A tryptophan on a strand, grouped with a phenylalanine and a proline, gives this site its hydrophobic center. The target is an Acinetobacter Gp5/Type VI secretion system Vgr protein OB-fold domain-containing protein, and the binder is a helical miniprotein of 74 residues. All structures and shifts in binding described here come from computation, not experiment.

Target sequence: MNKNYSGDWPAKIVSYDAKSRTARIDIPTVTDGLEGGIVATFAYPVGDDDLDTERQILPGADCYIFFQQGDPYSPVIWAFRSHGTGAVVDVRRIRQKNIELLAAANITLNAAEVINLKAKQVIIDAELVVNGDSNLKQKLTVTGESDLQGTTKVEGKPYKSHGHLNVQNGSGTSGGVAP

Starting binder: SSREEIRRLKRRLARELGLKRDSDAYRAFIFVLLMFLLGPDEDEAMEMAEEYAGDPRLARRIVRRAARAFRRLR

Structure prediction before any mutation:
């Protein structure tokens, strides 16, 4: 019986070398007995140039390979394949040491419930518009002008209607707010 | 299944050739197996095996035993 082995082959990623942009892979039944498998390169989707970006590779990923021009020295990982069990549902995850979003015009984040920003620091180097309520639970420092146009409480007391102790009755009023 | 036939063939050949797991000779053997699964001729497999094995006598044994075995699969 004549078998054709020239198509795509299943494999498993054993380890990943980000600098050389290679991985060690196990090819089931073929590379058994060789700890660490054999070395393969990657094919990327058009637009994911390895001089420009990287996708983190986790050990244990199941993949498909082809041999470039049928050369056994040149296995190429071109796609992940299902493990058959334990798949994550309802999550699209981006994982890397650094993540950059670069747009010539706009970046839009739209969620029905919550957008969480969790970090040691968040830096916004742009004009900020907040159309909803703001709850600032720590210190607020404003080095520029503050223009508080609505009703304002200071230490829980309404600014417009606050009073002063130790004021004698008379025909005068305290001075207004200084200009 | 074809996968199980390849595994049995590999185990048998590695034992007959006295190949230790994780050795350079075992690595050469794996690439020779890949070569024959992909369908190249025996001369190309010999060149590959000599490069990896570092022992021309062992390389020739690997290729000839593999070639014989794969002629039965084809």
């Amino acid at each position: 019986m004549n078998k054709n082995y020239s198509g795509d082959w299943p494999a498993k990623i054993v380890s990943y070398d980000a600098k050389s942009r290679t991985a060690r892979i196990d090819i089931p039944t073929v590379t058994d007995g060789l700890e660490g498998g054999i070395v393969a390169t990657f094919a990327y989707p058009v637009g994911d140039d390895d001089l420009d970006t990287e996708r983190q590779i986790l050990p244990g990923a199941d993949c498909y390979i082809f041999f470039q021009q049928g050369d056994p020295y040149s296995p190429v990982i071109w796609a992940f394949r299902s493990h058959g069990t334990g798949a994550v549902v309802d999550v699209r995850r981006i994982r890397q040491k650094n993540i950059e979003l670069l747009a010539a015009a706009n970046i839009t984040l739209n969620a029905a419930e919550v957008i969480n920003l969790k970090a040691k620091q968040v830096i916004i180097d742009a004009e900020l518009v907040v159309n909803g309520d703001s709850n600032l639970k720590q210190k607020l420092t404003v080095t520029g002008e503050s223009d508080l146009q609505g009703t304002t409480k200071v230490e829980g007391k309404p600014y417009k209607s606050h009073g002063h102790l130790n004021v004698q009755n008379g025909s005068g009023t305290s001075g207004g707010v200084a200009p | 299944s074809s996968r199980e036939e390849i595994r049995r063939l590999k185990r048998r050949l590695a034992r007959e050739l006295g190949l230790k797991r994780d050795s350079d000779a075992y690595r050469a053997f794996i690439f020779v197996l890949l070569m024959f699964l992909l369908g190249p001729d025996e001369d190309e497999a010999m060149e590959m095996a000599e490069e990896y094995a570092g022992d021309p006598r062992l390389a020739r044994r690997i290729v000839r035993r593999a070639a014989r075995a794969f002629r039965r699969l084809r």

Substitutions are always in the binder, and residues belong to the binder unless identified as the target's.

What happens with p.Phe31Tyr and p.Tyr52Arg, given that Phe31 in helix 2 lies against target Ile38, Pro72 and Tyr73, and Tyr52 in helix 3 against target Tyr73?

The pair is expected to help greatly, and both substitutions carry forward. Tyr31 keeps the same partners, while Arg52 retains target Tyr73 and adds a salt bridge to target Asp71. Charge pairing beside a preserved aromatic contact may explain the gain, though neither substitution is tested alone.

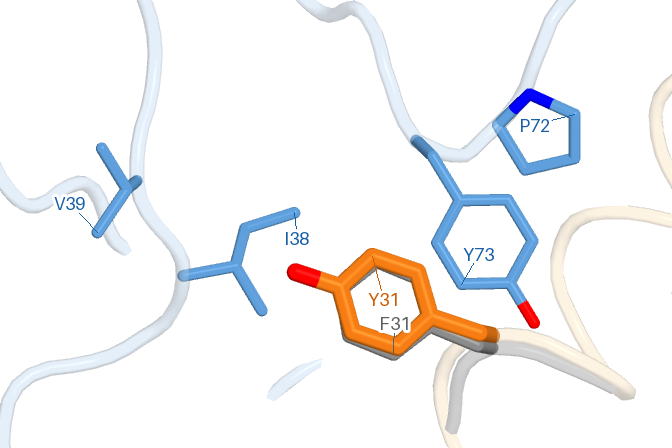
The p.Phe31Tyr site, with the old side chain gray, the new one orange, and target Ile38, Pro72 and Tyr73 blue. These views use one predicted model apiece and draw its polar contacts as dashes; some don't hold up in repeat predictions, and the text doesn't count them.

Loop residue Arg21 touches target Gly33. In helix 2, Arg27 meets target Leu34 and Gly37, and Ile30 covers target Val30 and Thr31. How do p.Arg21Thr, p.Arg27Asn and p.Ile30Asn fare?

They are expected to hurt badly and are dropped. No reliable bound arrangement emerges, so new contacts cannot be read. Placing a polar amide against a valine is one plausible cost.

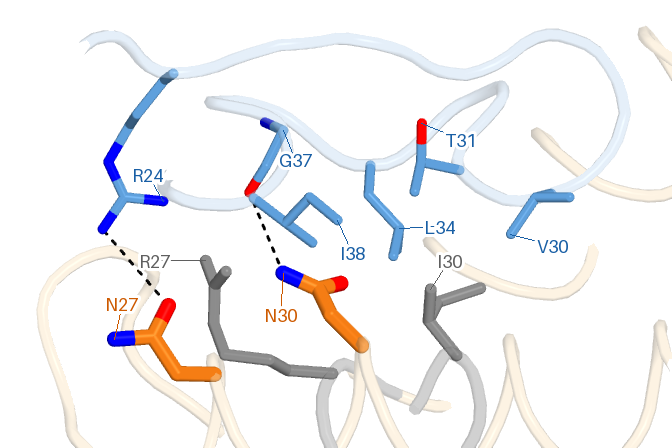
Substitutions p.Ile30Asn and p.Arg27Asn near target Val30, Thr31, Leu34 and Gly37.

Leu34 and Leu38 in helix 2 both contact target Trp9, Phe67 and Pro72, while terminal Arg74 grazes target Met1 and Asn2. What follows from p.Leu34Asn, p.Leu38Pro and p.Arg74Pro?

This candidate is expected to hurt severely and is set aside. Its placement is uncertain, but losing the leucines probably uncovers the hydrophobic center, and proline may distort helix 2.

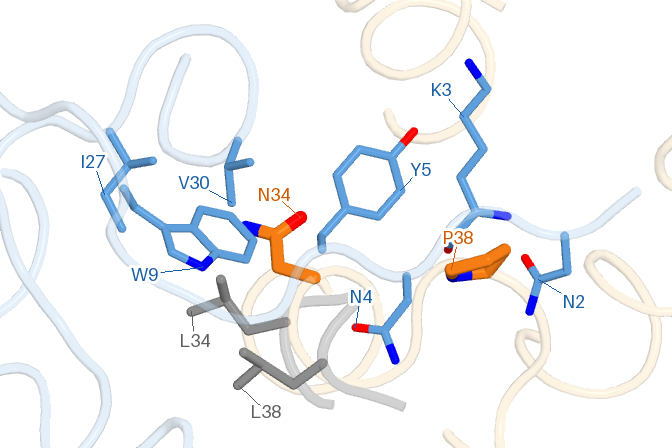
Substitutions p.Leu34Asn and p.Leu38Pro, overlaid on the earlier pose, near target Tyr5, Trp9 and Val30.

Ile6 in helix 1 touches target Tyr5, Leu33 in helix 2 touches target Val30, and Tyr31 spans target Ile38, Pro72 and Tyr73. What about p.Ile6Val, p.Tyr31His and p.Leu33Phe?

The combination is expected to hurt and is not kept. Val6 and Phe33 retain their partners, but the smaller, more polar His31 loses target Pro72. Helix 1 also trades contacts with target Thr29 for salt bridges to target Asp32, which apparently do not compensate.

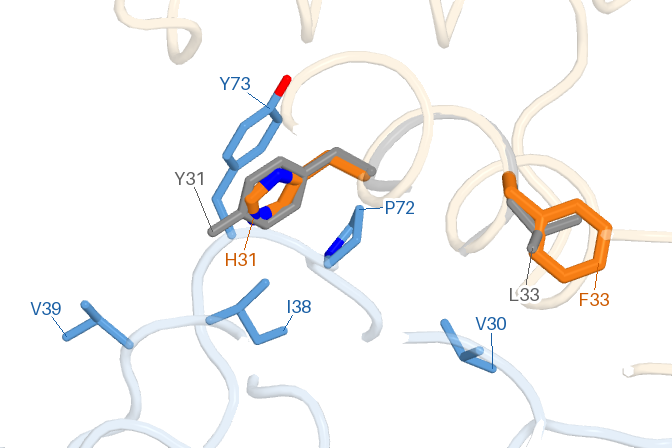
Substitutions p.Tyr31His and p.Leu33Phe beside target Val30, Ile38, Pro72 and Tyr73.

What do p.Ser2Gln and p.Arg52Tyr do, when Ser2 in helix 1 only brushes target Lys3 and Tyr5, and Arg52 engages target Asp71 and Tyr73?

They are expected to hurt greatly, so the best design so far stands. The complex cannot be modelled with confidence. Tyrosine cannot supply arginine's charge, a possible cause, although Gln2 may contribute.

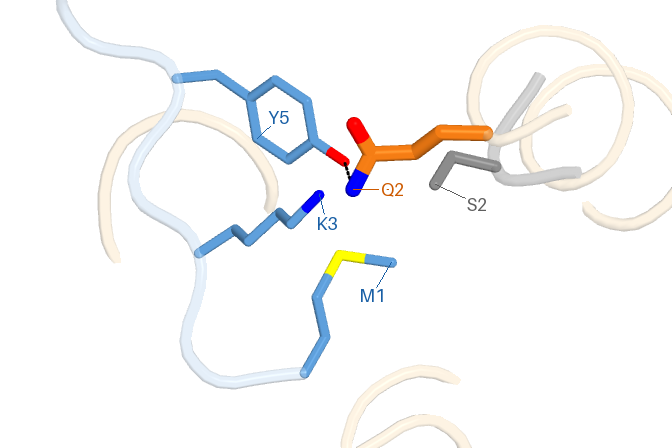
Substitution p.Ser2Gln near target Met1, Lys3 and Tyr5.

Tyr26 in helix 2 hydrogen-bonds to the backbone of target Asp32 and rests on target Gly33 and Leu34. Tyr31 still spans target Ile38, Pro72 and Tyr73. How does p.Tyr26Ile with p.Tyr31Arg compare?

Expected to hurt heavily, the pair is discarded. No dependable pose is available, but isoleucine lacks the hydrogen-bonding hydroxyl, and arginine may suit a largely nonpolar patch poorly.

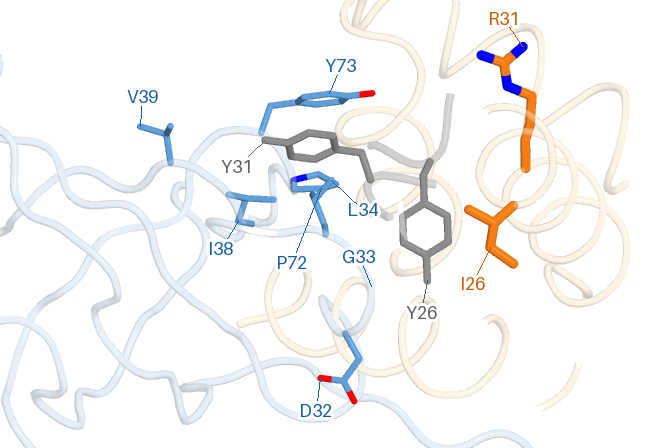
Substitutions p.Tyr31Arg and p.Tyr26Ile, overlaid on the earlier pose, near target Asp32, Leu34, Ile38 and Tyr73.

Lys10 in helix 1 hydrogen-bonds to the target backbone at Thr29, Val30 and Asp32. Arg21 touches target Gly33, and loop residue Pro40 has no stable partner. What comes of p.Lys10Asn, p.Arg21Phe and p.Pro40Tyr?

This candidate is expected to help and becomes the best design so far. Asn10 keeps the bonds to target Thr29 and Val30, Phe21 covers target Gly33, and Arg7 gains a salt bridge to target Asp32. Tyr40 lies against target Gly70 and hydrogen-bonds to its backbone. Glycines leave backbone accessible to flat rings, which may explain the benefit, but the credit belongs to the set.

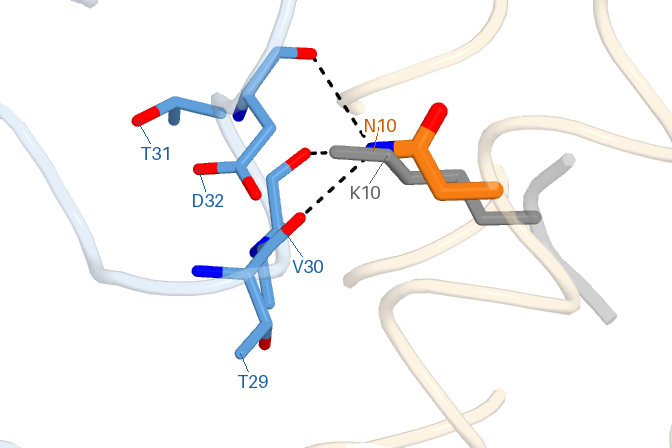
Substitution p.Lys10Asn beside target Thr29, Val30, Thr31 and Asp32.

With Tyr40 bonded to target Gly70, and Arg52 now simply resting on target Tyr73, what is the effect of p.Tyr40Phe and p.Arg52Phe?

These are expected to hurt a great deal, and neither is retained. The binder finds no convincing position, perhaps because phenylalanine offers neither Tyr40's hydroxyl nor Arg52's charge.

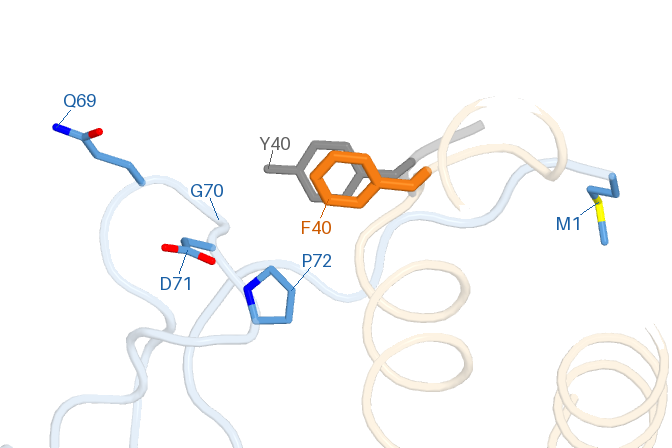
Substitution p.Tyr40Phe near target Gln69, Gly70, Asp71 and Pro72.

Ile6 contacts target Tyr5 and Thr29. Loop residue Asp22 hydrogen-bonds to the target backbone at Gly33 and Glu35, despite that glutamate's like charge. How do p.Ile6Met and p.Asp22Thr turn out?

The candidate is expected to hurt substantially and is dropped. Met6 loses target Tyr5, and Thr22 touches target Glu35 without the backbone bonds. Those losses may outweigh any relief from charge repulsion.

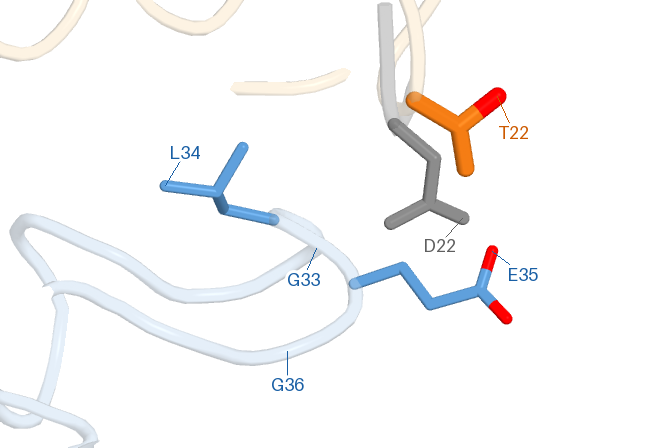
Substitution p.Asp22Thr beside target Gly33, Leu34 and Glu35.

Asn10 bonds to the backbone of target Thr29 and Val30, while Met48 in helix 3 skims target Pro72 and Tyr73. Where do p.Asn10Arg and p.Met48Arg lead?

Predicted binding is essentially unchanged, so the best design so far stays. Arg10 forms a salt bridge with target Asp32, and Arg48 with target Asp71, but the hydrogen bond to target Val30 disappears. Exposed ion pairs may barely repay the cost of shedding water and ordering long side chains.

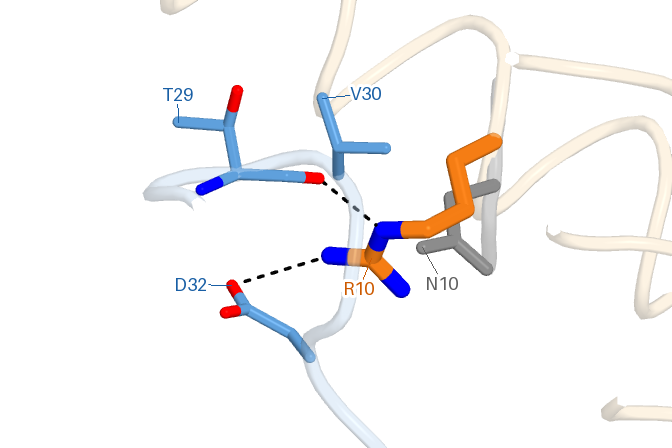
Substitution p.Asn10Arg near target Thr29, Val30 and Asp32.

What about p.Gly39Asp and p.Arg74Phe, where loop residue Gly39 scarcely reaches target Asn4 and Arg74 has no lasting contact?

Together they are expected to hurt, and they are left behind. Asp39 finds no steady partner and Phe74 reaches target Met1, while Asp22 and Leu37 lose their hydrogen bonds to the target backbone. Replacing a flexible glycine might shift how the binder sits.

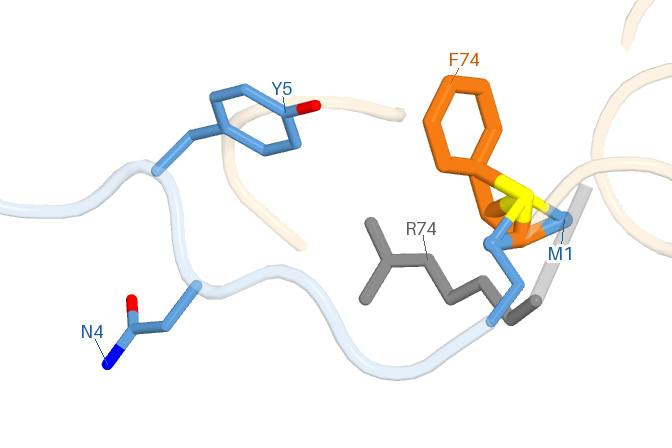
Substitution p.Arg74Phe near target Met1, Asn4 and Tyr5.

Asp22 holds the target backbone at Gly33 and Glu35, and Arg52 leans on target Tyr73. What results from p.Asp22Asn and p.Arg52Tyr?

The pair is expected to hurt sharply and is not adopted. Asn22 hydrogen-bonds to target Glu35 but loses the bond to target Gly33, and Tyr52 makes no persistent contact. Helix 1 loses some contacts too, suggesting a wider change in fit.

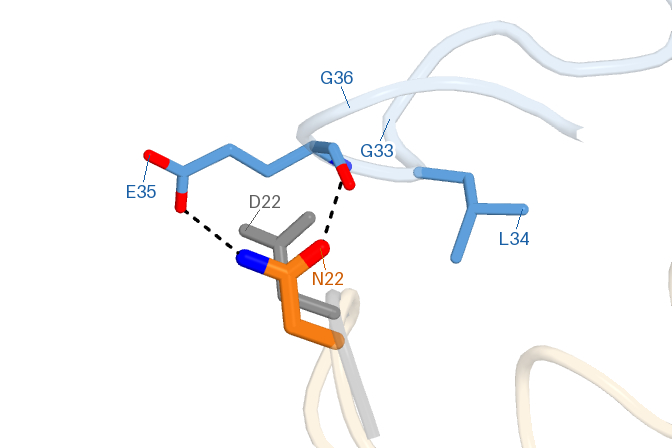
Substitution p.Asp22Asn alongside target Gly33, Leu34 and Glu35.

How do p.Phe21His and p.Tyr31Leu perform, replacing the ring on target Gly33 and the ring across target Ile38, Pro72 and Tyr73?

They are expected to hurt greatly, so both rings stay. His21 keeps target Gly33 and adds target Glu35, whereas Leu31 retains only target Tyr73. Leucine probably cannot span the patch as a broad ring does, though His21 may share responsibility.

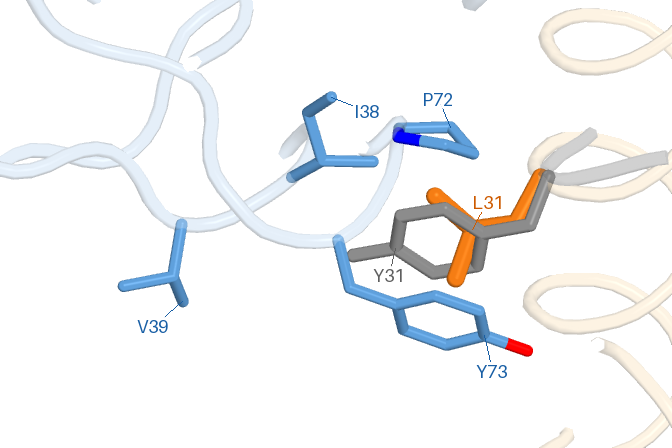
Substitution p.Tyr31Leu beside target Ile38, Pro72 and Tyr73.

Asn10 bonds to target Thr29 and Val30, and its neighbor Arg11 lightly touches target Asp32. What happens with p.Asn10Tyr and p.Arg11His?

This change is expected to hurt badly and is discarded. Without a trustworthy pose, contacts cannot explain it. A rigid ring may fit poorly where lysine, asparagine and arginine can all reach the target backbone.

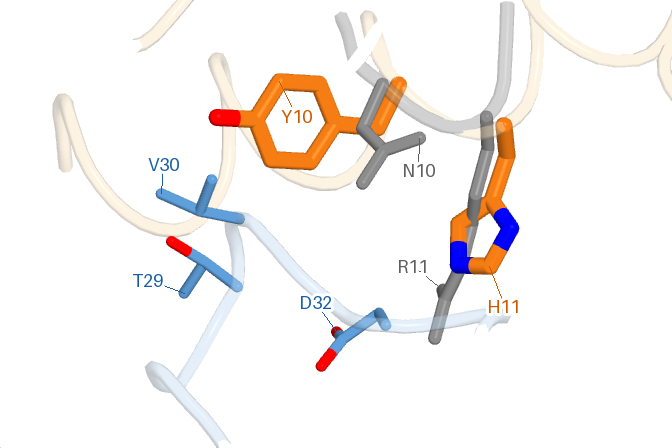
Substitutions p.Asn10Tyr and p.Arg11His, overlaid on the earlier pose, near target Thr29, Val30 and Asp32.

Given Asp22's bonds to target Gly33 and Glu35, and Arg74's lack of a regular partner, what do p.Asp22Ile and p.Arg74Lys do?

They are expected to hurt, leaving the best design so far in place. Neither new residue makes a stable target contact. Since position 74 remains positive and unengaged, the lost bonds at position 22 are the likelier cause.

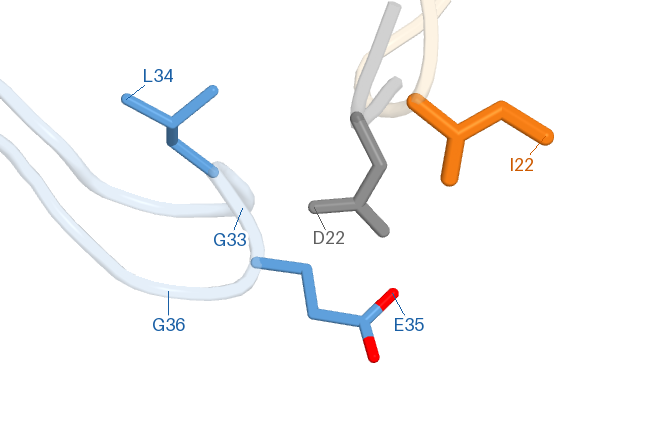
Substitution p.Asp22Ile near target Gly33, Leu34 and Glu35.

Ile30 covers target Val30 and Thr31, Ala49 in helix 3 grazes target Tyr73, and Arg74 remains unengaged. How do p.Ile30Met, p.Ala49Leu and p.Arg74Tyr fare?

The trio is expected to hurt severely and is dropped. Met30 keeps the same partners, and Tyr74 hydrogen-bonds to the backbone of target Thr29. However, helix 1 loses packing against target Tyr5 and Thr29, so the new side chains may displace it.

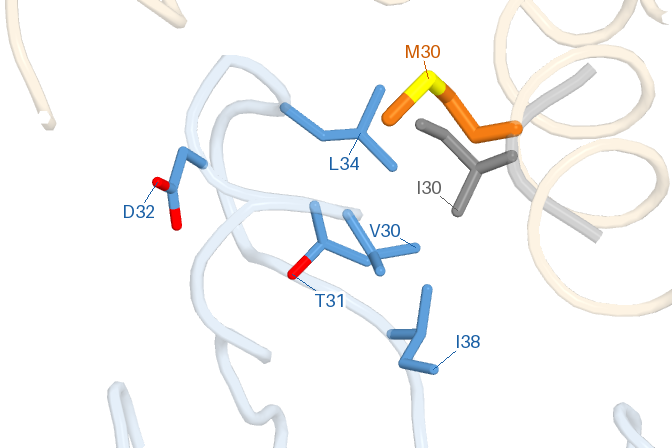
Substitution p.Ile30Met beside target Val30, Thr31 and Leu34.

What follows from p.Ile6Tyr and p.Asp22Arg, when Ile6 touches target Tyr5 and Thr29 and Asp22 bonds to target Gly33 and Glu35?

The candidate is expected to hurt and is not kept. Tyr6 contacts target Met1, Thr29 and Val30, bonding to that valine's backbone, while Asn10 loses its own backbone bonds. Arg22 merely rests against target Glu35. Opposite charge seems a poor replacement for aspartate's hydrogen-bonding geometry.

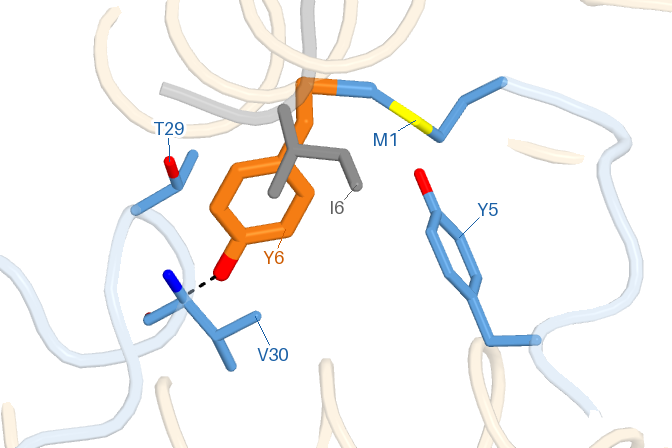
Substitution p.Ile6Tyr near target Met1, Tyr5, Thr29 and Val30.

The best design overall carries p.Lys10Asn, p.Arg21Phe, p.Phe31Tyr, p.Pro40Tyr and p.Tyr52Arg. Together these are expected to help greatly relative to the start, and the interface is modelled with confidence.

Final binder: SSREEIRRLNRRLARELGLKFDSDAYRAFIYVLLMFLLGYDEDEAMEMAEERAGDPRLARRIVRRAARAFRRLR

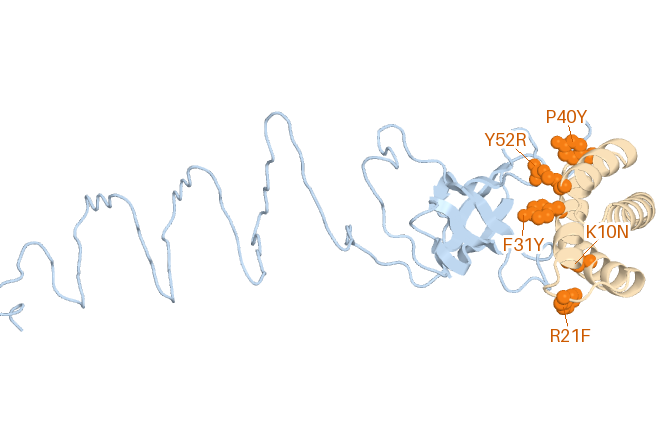
The whole final complex, with the target pale blue, the binder pale orange, and side chains that differ from the start as orange spheres.

The predictions favor a hydrophobic face on helix 2, with Leu34, Leu37 and Leu38 around target Trp9 and Ile30 on target Val30. They also favor broad rings on that helix: Tyr31 across target Ile38, Pro72 and Tyr73, and Tyr26 along the target loop from Asp32 to Leu34.

Around this core, the favored design hydrogen-bonds to exposed target backbone through Asn10, Asp22, Tyr26 and Tyr40. It also sets Ile6 against target Tyr5, Phe21 over target Gly33, and Arg52 against target Tyr73, near the target's acidic Asp71.

Because substitutions come in groups, preferences at single positions remain inferences. The predictions argue against polar residues or proline in the leucine patch, smaller or charged residues at position 31, aromatics at positions 10 and 52, and replacing Asp22 merely because it lies near another acid. They give little reason to add salt bridges at the expense of existing packing or backbone hydrogen bonds.